The starting design is a 119-residue nanobody (VHH) that sits against a helix and its neighboring loops on a TonB C-terminal domain-containing protein from Acetobacteraceae. All structures and binding effects described here are computed, not measured.

Target sequence: MPGGARAPGGATGWLTHLGGATPGQGWGRAFQSWVRNRAFFPPQAAMAGEDGTTVVDMEIARDGRILSARISSRSGSRWLDAASISLFRDQVGPAFTWDMPGETTTMRFTLHYHLITR

Starting nanobody: EVQLQESGGGLVQAGGSLRLSCAASGRISSTYAMGWFRQAPGKEREFVAEIFLIDDSTYYADSVKGRFTISRDNAKNTVYLQMNSLKPEDTAVYYCAAFNLRTLTYDYWGQGTQVTVSS

The two are predicted to dock like this:
């Protein structure tokens, strides 16, 4: 076999509003940054040659507490799905900004994990 | 400290069914997944199936998809592996394991139960 080794390329992601308080631009950027600073490609998935996309739906309180998180679309990798849910479950993210009336928002975060061939 | 105890193994003819159980001696947090591995003589331990306790997401090795089903009973602190359409290749010691979703490590393992599938 010609020999490109598979290596972790990274994880990228984006936020989608599903319901509840409409996200403000500042809050959306803060949430995206908060995830980016904590996301990682699990070594176990890279060693198994696994990549894919995990989608997590969550309910978020005004003070930033993530009230619930569940996988709404699985990547096919238990490592990637575990890493994705661990970013959100029992975590506290950015509190709502002043322009977000309401007590909760329901958001979707899509995490795309990619391998690179070297 | 949590202890895991497998049961339900035995001898079965090819095409038959068995249900394995894994009982936990203490409460296991929803921050865990519970799963099954197997090891045949002379081979490395391999992943079979896993269920996340947070949302019941399930995962299966390709070799068992469509034949094996993992499930759980929260009231009994027990996880099950229903094994249908068994093949001689499924012969192995089956181990229950608890996977910590926060640390991505397997923290607890059972002692194993033998499954033997005769042709």
């Amino acid at each position: 076999m010609p020999g490109g080794a598979r290596a972790p390329g990274g994880a990228t992601g984006w936020l989608t509003h599903l319901g509840g308080a409409t996200p403000g631009q500042g809050w959306g950027r803060a949430f995206q940054s908060w995830v980016r600073n904590r996301a990682f490609f699990p070594p176990q998935a890279a060693m198994a040659g696994e990549d894919g996309t995990t989608v997590v739906d969550m309910e978020i309180a005004r003070d930033g507490r993530i009230l619930s998180a569940r996988i709404s679309s699985r990547s096919g990798s238990r490592w990637l799905d575990a890493a994705s849910i661990s970013l959100f479950r029992d975590q506290v993210g950015p509190a709502f900004t002043w322009d977000m009336p309401g007590e909760t928002t329901t958001m979707r975060f899509t995490l795309h994990y990619h391998l690179i061939t070297r | 400290e949590v202890q895991l105890q497998e049961s339900g193994g035995g001898l079965v003819q090819a095409g038959g069914s068995l249900r394995l159980s894994c009982a936990a001696s203490g409460r296991i947090s929803s921050t865990y997944a519970m799963g099954w591995f197997r090891q045949a003589p002379g081979k490395e331990r391999e992943f079979v199936a896993e269920i996340f306790l947070i949302d019941d997401s399930t995962y299966y090795a390709d070799s068992v998809k469509g034949r094996f089903t993992i499930s759980r009973d929260n009231a009994k602190n027990t996880v099950y592996l229903q094994m249908n359409s068994l093949k001689p290749e499924d012969t192995a010691v089956y181990y229950c394991a608890a996977f910590n979703l926060r640390t991505l490590t397997y923290d607890y393992w059972g002692q194993g139960t033998q499954v033997t599938v005769s042709s």

Numbering runs sequentially along each chain and follows no antibody scheme. In the binder's CDR2, F52 lies against target I71, D81 and A82, Y59 against target R74, R78 and D81, and D55 hydrogen-bonds to the backbone of target I71. From CDR3, F99, L101, L104 and Y106 together reach target F40, Q44, R78, W79 and A82. Binder S30 and I54 meet target R89, and framework F47 rests on target R78. Each mutant is built on the best design so far, the baseline, and compared with it.

When Y59P is applied in CDR2, binding is predicted to weaken sharply. The tyrosine lies along target R74, R78 and D81 and hydrogen-bonds to the aspartate. Proline has neither the aromatic ring nor the hydroxyl and also constrains the backbone, which may explain why the mutant has no reliable placement. Y59 stays.

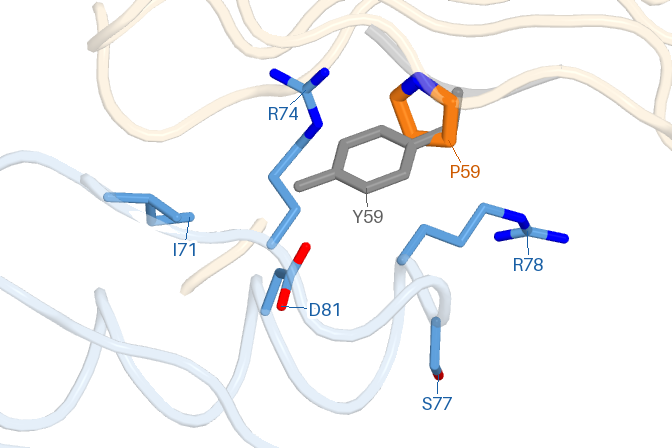
Y59P is overlaid on the baseline pose near target R74, R78 and D81, with the old side chain gray, the new one orange and target residues blue. Here and below, any dashes link polar atoms that lie close in one sampled model; the discussion ignores those that don't recur across predictions.

The mutant carrying E50Q+F52G+L104H falls far short of the baseline in predicted binding and is set aside. Glycine removes the ring that covers target I71, D81 and A82, histidine replaces a leucine lying on target F40 and A82, and glutamine neutralizes a charge near target R78. No dependable pose emerges, and the swaps' effects cannot be separated.

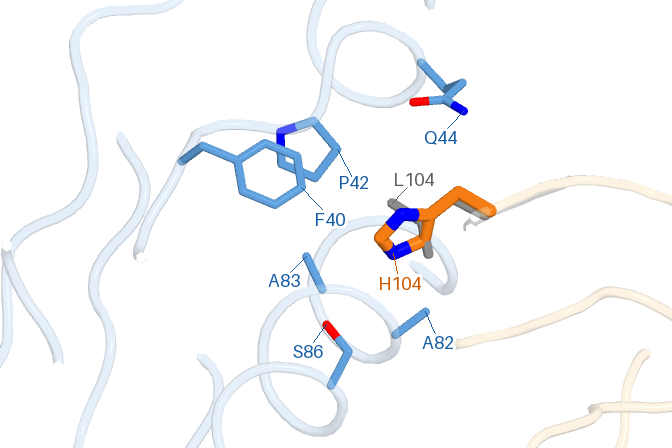
L104H is overlaid on the baseline pose beside target F40, Q44 and A82.

Through F52W+F99M, the binder's computed affinity rises. The larger indole in CDR2 keeps target I71, D81 and A82 and extends to I85, while methionine in CDR3 takes over the packing on target W79. Elsewhere, binder E50 settles against target R78, binder T58 gains a backbone hydrogen bond to target R74, and binder L104 reaches target W79. Binder D55 and L101 lose their contacts with target I71 and A82, respectively. This comparison credits neither swap alone, and both enter the baseline.

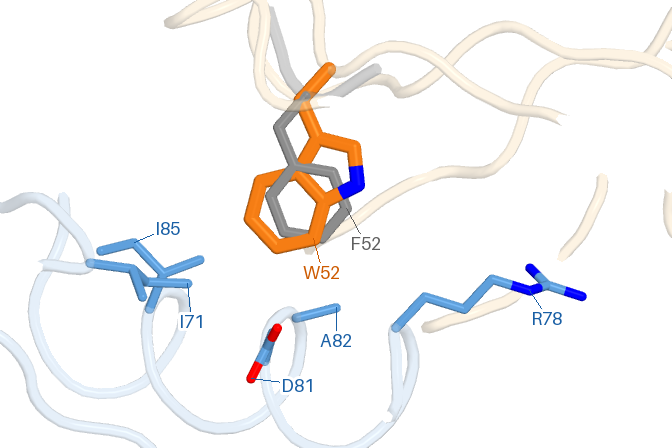
F52W is shown with target I71, D81, A82 and I85.

After T31S+L104I, predicted affinity is about level with the baseline, which is retained. Neither residue at CDR1 position 31 holds a steady contact. Isoleucine at 104 gives up target P42 and the backbone hydrogen bond to target Q44, but keeps W79 and A82 on the target helix and adds A83. An equally large hydrophobic side chain seems an acceptable substitute.

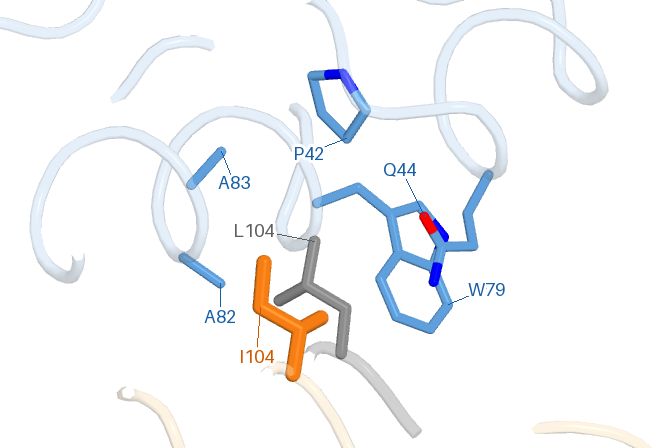
L104I is shown among target P42, Q44, W79, A82 and A83.

With Y59F applied, binding is expected to weaken. The ring still rests on target R74, R78 and D81, but without its hydroxyl it cannot hydrogen-bond to D81. That bond therefore appears to contribute beyond the ring's packing, and the baseline keeps tyrosine.

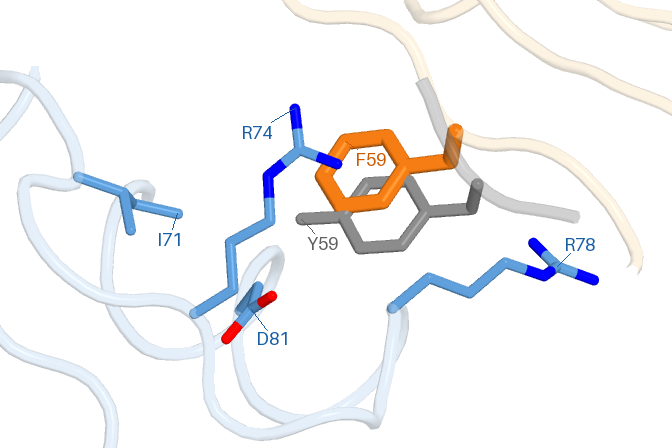
Y59F is shown against target R74, R78 and D81.

The binder carrying L104S underperforms the baseline by a wide margin in modelled binding. Leucine fits among target P42, W79 and A82 and makes a backbone hydrogen bond to target Q44, whereas serine retains only W79. It is probably too small to span this surface, and the swap is dropped.

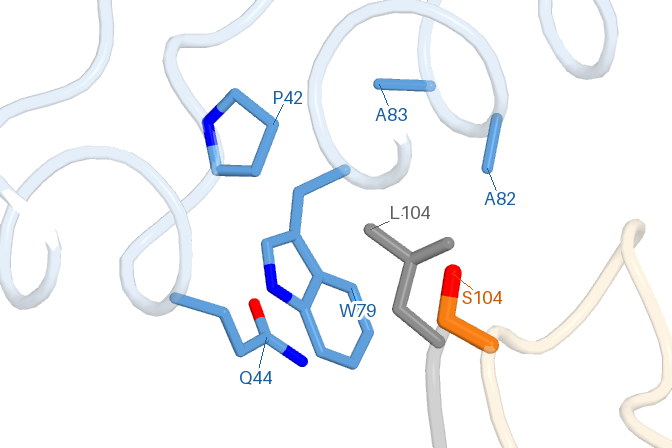
L104S is shown with target P42, Q44, W79 and A82.

Modified by W52F, the binder gains predicted affinity. The restored phenylalanine gives up target I85 but touches target R78. The hydrogen bond from binder D55 to target I71 returns, as does the packing of binder L101 on target A82, and binder L104 now also leans on target Q44. The smaller ring may let its neighbors seat better. This new baseline differs from the start only by F99M, which isolates methionine as a favorable swap, perhaps because its flexible chain adapts to target W79.

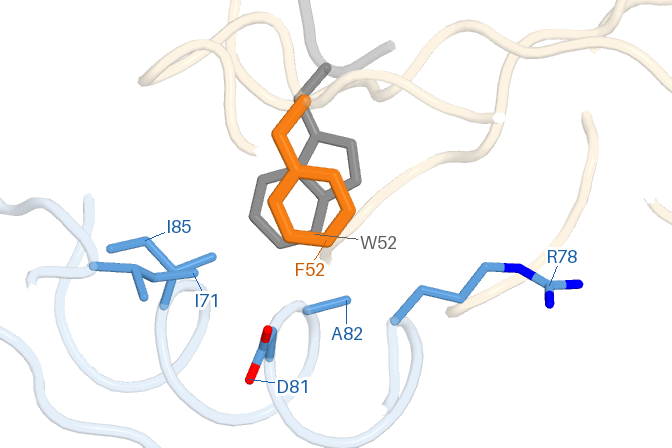
W52F is shown with target I71, R78, D81, A82 and I85.

After T31I in CDR1, the binder shows a large computed loss in affinity, and the baseline stands. Threonine only grazes target D90, yet the mutant cannot be placed with confidence. A bulkier, nonpolar group may be unwelcome beside that carboxylate, but the contacts do not explain a loss this large.

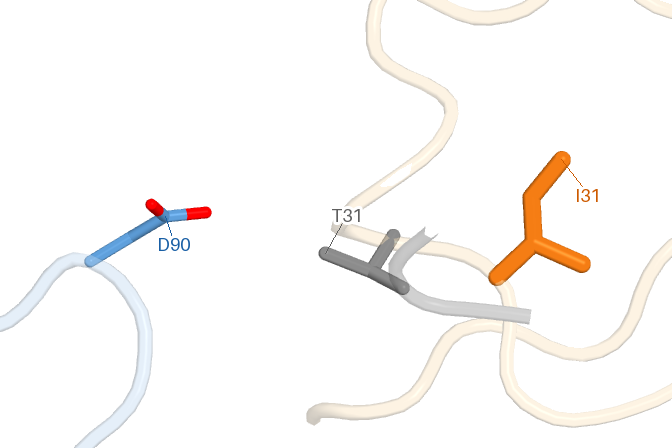
T31I is shown near target D90.

When F52L+R102N is introduced, binding is predicted to weaken greatly. Leucine at 52 merely brushes target I71 and loses the phenylalanine's packing on target R78, D81 and A82. CDR3 position 102 is peripheral before and after, skimming target S86. The contacts point toward the missing ring, although the pair does not isolate it. Neither swap is kept.

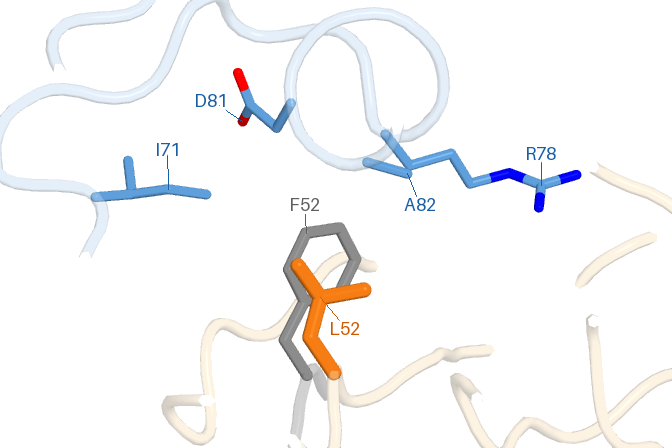
F52L is shown with target I71, R78, D81 and A82.

The L104A mutant trails the baseline by a long way in predicted binding and is discarded. Alanine preserves the backbone hydrogen bond to target Q44 and still touches target W79, but packing on target P42, Q44 and A82 disappears. Together with the serine result, this suggests that the position needs side-chain reach and that the backbone bond is not enough.

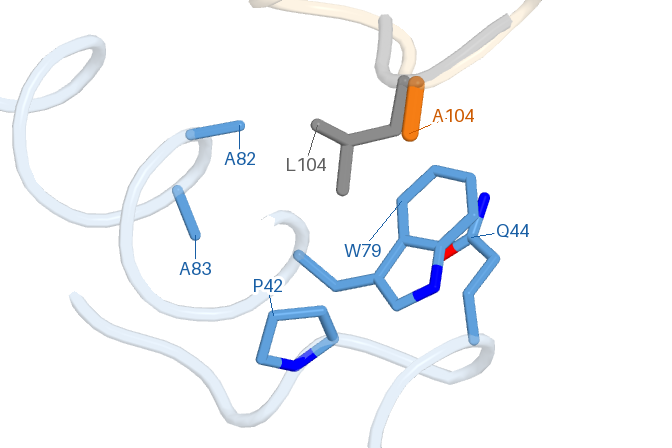
L104A is shown among target P42, Q44, W79 and A82.

With S30A+Y59D, computed affinity falls steeply, leaving the baseline unchanged. Alanine removes the hydroxyl from a CDR1 serine that hydrogen-bonds to target R89. Aspartate removes the ring lying on target R74, S77, R78 and D81, and would bring a negative charge near D81. Either change could contribute, and no trustworthy pose is available to distinguish them.

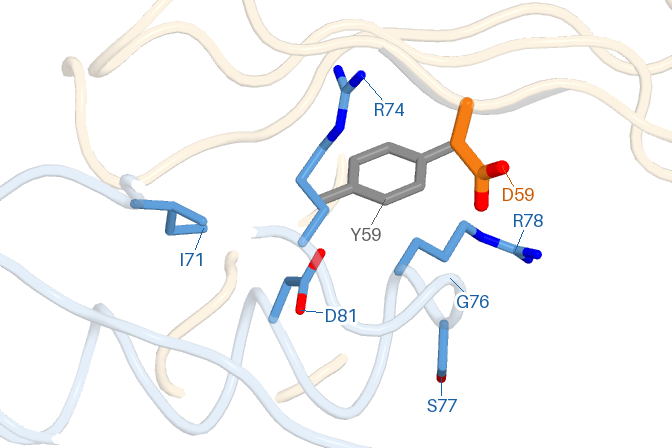
Y59D is overlaid on the baseline pose near target R74, S77, R78 and D81.

After D55G+R102K+L104Q, the binder shows a predicted gain in affinity over the baseline. Glycine at 55 surrenders the hydrogen bond to target I71. Lysine at 102 makes a backbone hydrogen bond to target S86, which arginine only skims. Glutamine at 104 loses target P42, Q44 and A82, but stays against target W79 and hydrogen-bonds to its backbone. Binder T58 also adds a hydrogen bond to target R74. Glutamine plausibly offers the reach that serine and alanine lack, with an amide suited to bonding a backbone group. The gain belongs to the swaps as a set, and all three are carried forward.

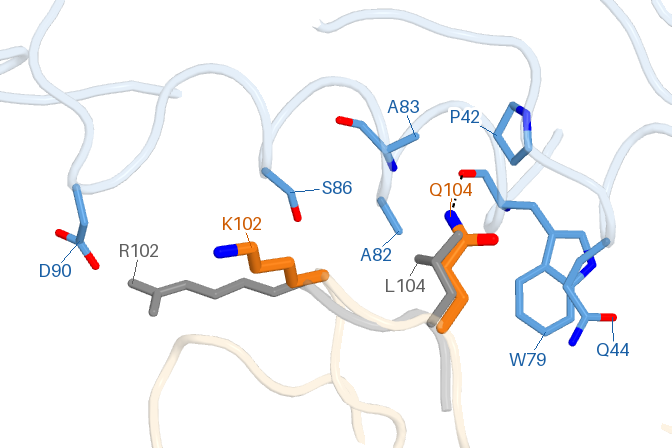
L104Q and R102K are shown with target Q44, W79, A82, S86 and D90.

When L101F is applied in CDR3, binding is expected to weaken severely. Leucine sits on target A82 and makes a backbone hydrogen bond to target S86, whereas phenylalanine lies against target F40, A83 and S86. Binder Q104 picks up target P42, but binder S30, T58 and K102 lose hydrogen bonds to target R89, R74 and S86, respectively. The bulkier ring seems to shift the binder at the expense of bonds across the interface, so leucine remains.

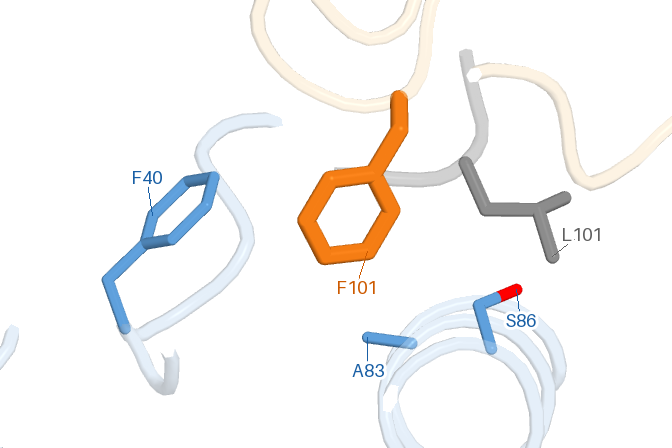
L101F is shown with target F40, A83 and S86, the baseline binder overlaid on the mutant's pose.

The mutant bearing S57T+T58S+Y59F performs far below the baseline in modelled binding and is not adopted. All three original CDR2 residues engage target R74, with S57 and Y59 packing on it and T58 hydrogen-bonding to it. Y59F is already unfavorable alone, and altered branching at its neighbors may add to the cost, though the mutant's pose is too uncertain to confirm this.

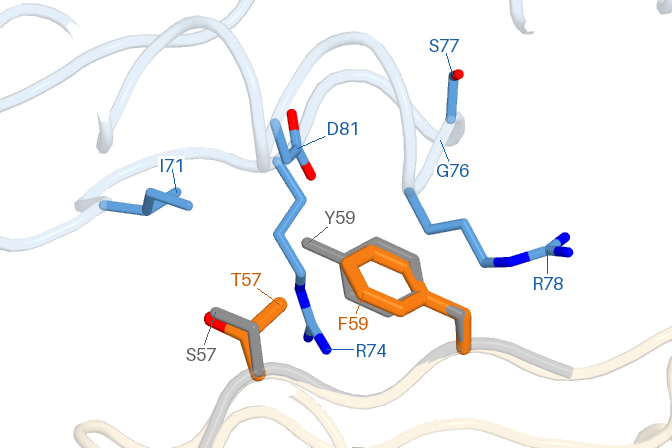
Y59F and S57T are overlaid on the baseline pose near target R74, S77, R78 and D81.

Through S30G+F52V+S57T, predicted affinity drops heavily, and the baseline holds. Glycine removes the serine that bonds to target R89, valine is probably too short to replace the ring spanning target I71 and the helix, and threonine adds a methyl beside target R74. The mutant finds no convincing pose, and the loss cannot be assigned to one swap.

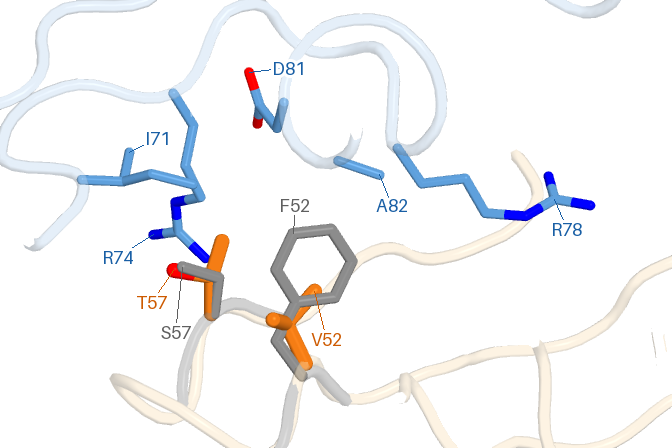
F52V and S57T are overlaid on the baseline pose with target I71, R74, D81 and A82.

After L101I+Q104N+Y106G, the binder shows a large loss in computed affinity. Isoleucine changes the branching next to target A82, asparagine may fall short of the backbone of target W79, and glycine deletes a tyrosine that hydrogen-bonds to target R78 and rests on W79. These readings are tentative because the mutant has no well-defined placement. None of these CDR3 swaps is retained.

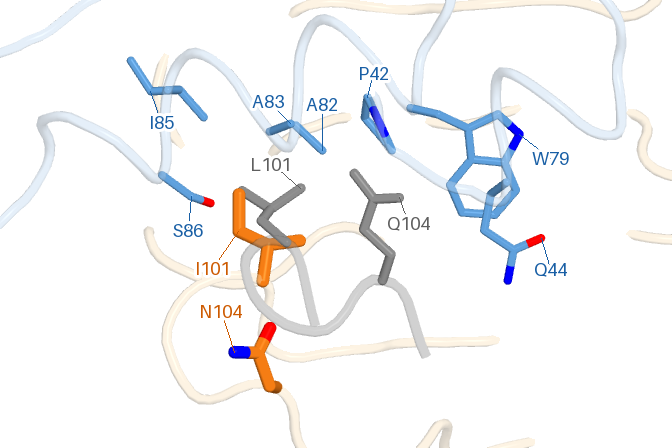
Q104N and L101I are overlaid on the baseline pose near target W79, A82 and S86.

With F52A+L101V applied, binding is predicted to weaken drastically, and the mutant is set aside. Both original side chains press on target A82, and binder F52 also covers target I71, R78 and D81. Shortening them together probably hollows out the nonpolar center of the interface, although no reliable pose shows this.

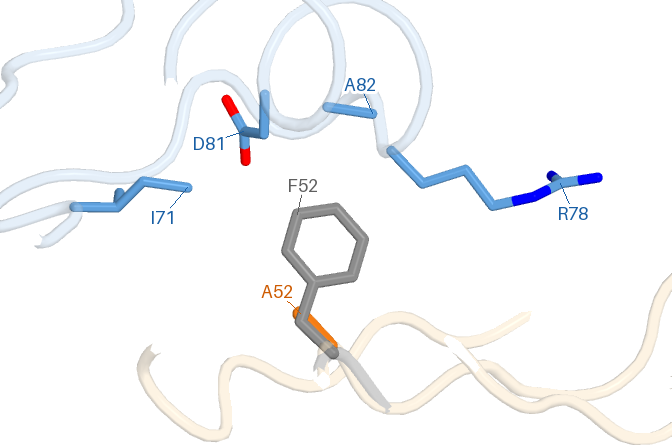
F52A is overlaid on the baseline pose with target I71, R78, D81 and A82.

The best design overall carries D55G+F99M+R102K+L104Q. It is predicted to bind far better than the start, and its interface is modelled with confidence.

Final nanobody: EVQLQESGGGLVQAGGSLRLSCAASGRISSTYAMGWFRQAPGKEREFVAEIFLIGDSTYYADSVKGRFTISRDNAKNTVYLQMNSLKPEDTAVYYCAAMNLKTQTYDYWGQGTQVTVSS

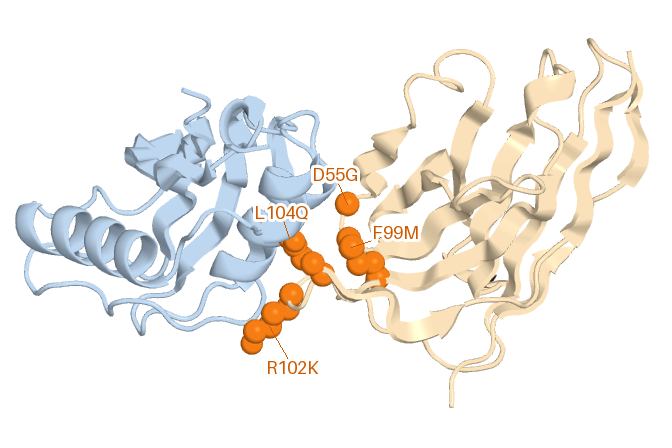
The final complex is shown with the target pale blue, the binder pale orange and the side chains that differ from the start as orange spheres.

The predictions favor a binder that covers the target's helical surface from R78 to S86 with closely fitted side chains and surrounds it with hydrogen bonds. In CDR2, that means phenylalanine at 52, bridging target I71 and the helix, and tyrosine at 59, with its ring along target R74 and R78 and its hydroxyl on target D81. In CDR3, they favor methionine at 99 against target W79, leucine at 101 on target A82, and a medium-length side chain at 104. Leucine and isoleucine appear comparable there, and glutamine serves in the best design alongside G55 and K102. Supporting contacts run from binder S30 to target R89, from binder S57 and T58 to target R74, and from binder F47, E50 and Y106 to target R78, with E50 forming a salt bridge.

The predictions disfavor larger residues such as tryptophan at 52 or phenylalanine at 101, even though these reach new target residues. They also disfavor removing the hydroxyl or ring at 59, shrinking 104 to serine or alanine, and placing isoleucine at 31. Nonaromatic residues at 52 consistently accompany large predicted losses, though each appears only in combination with other swaps.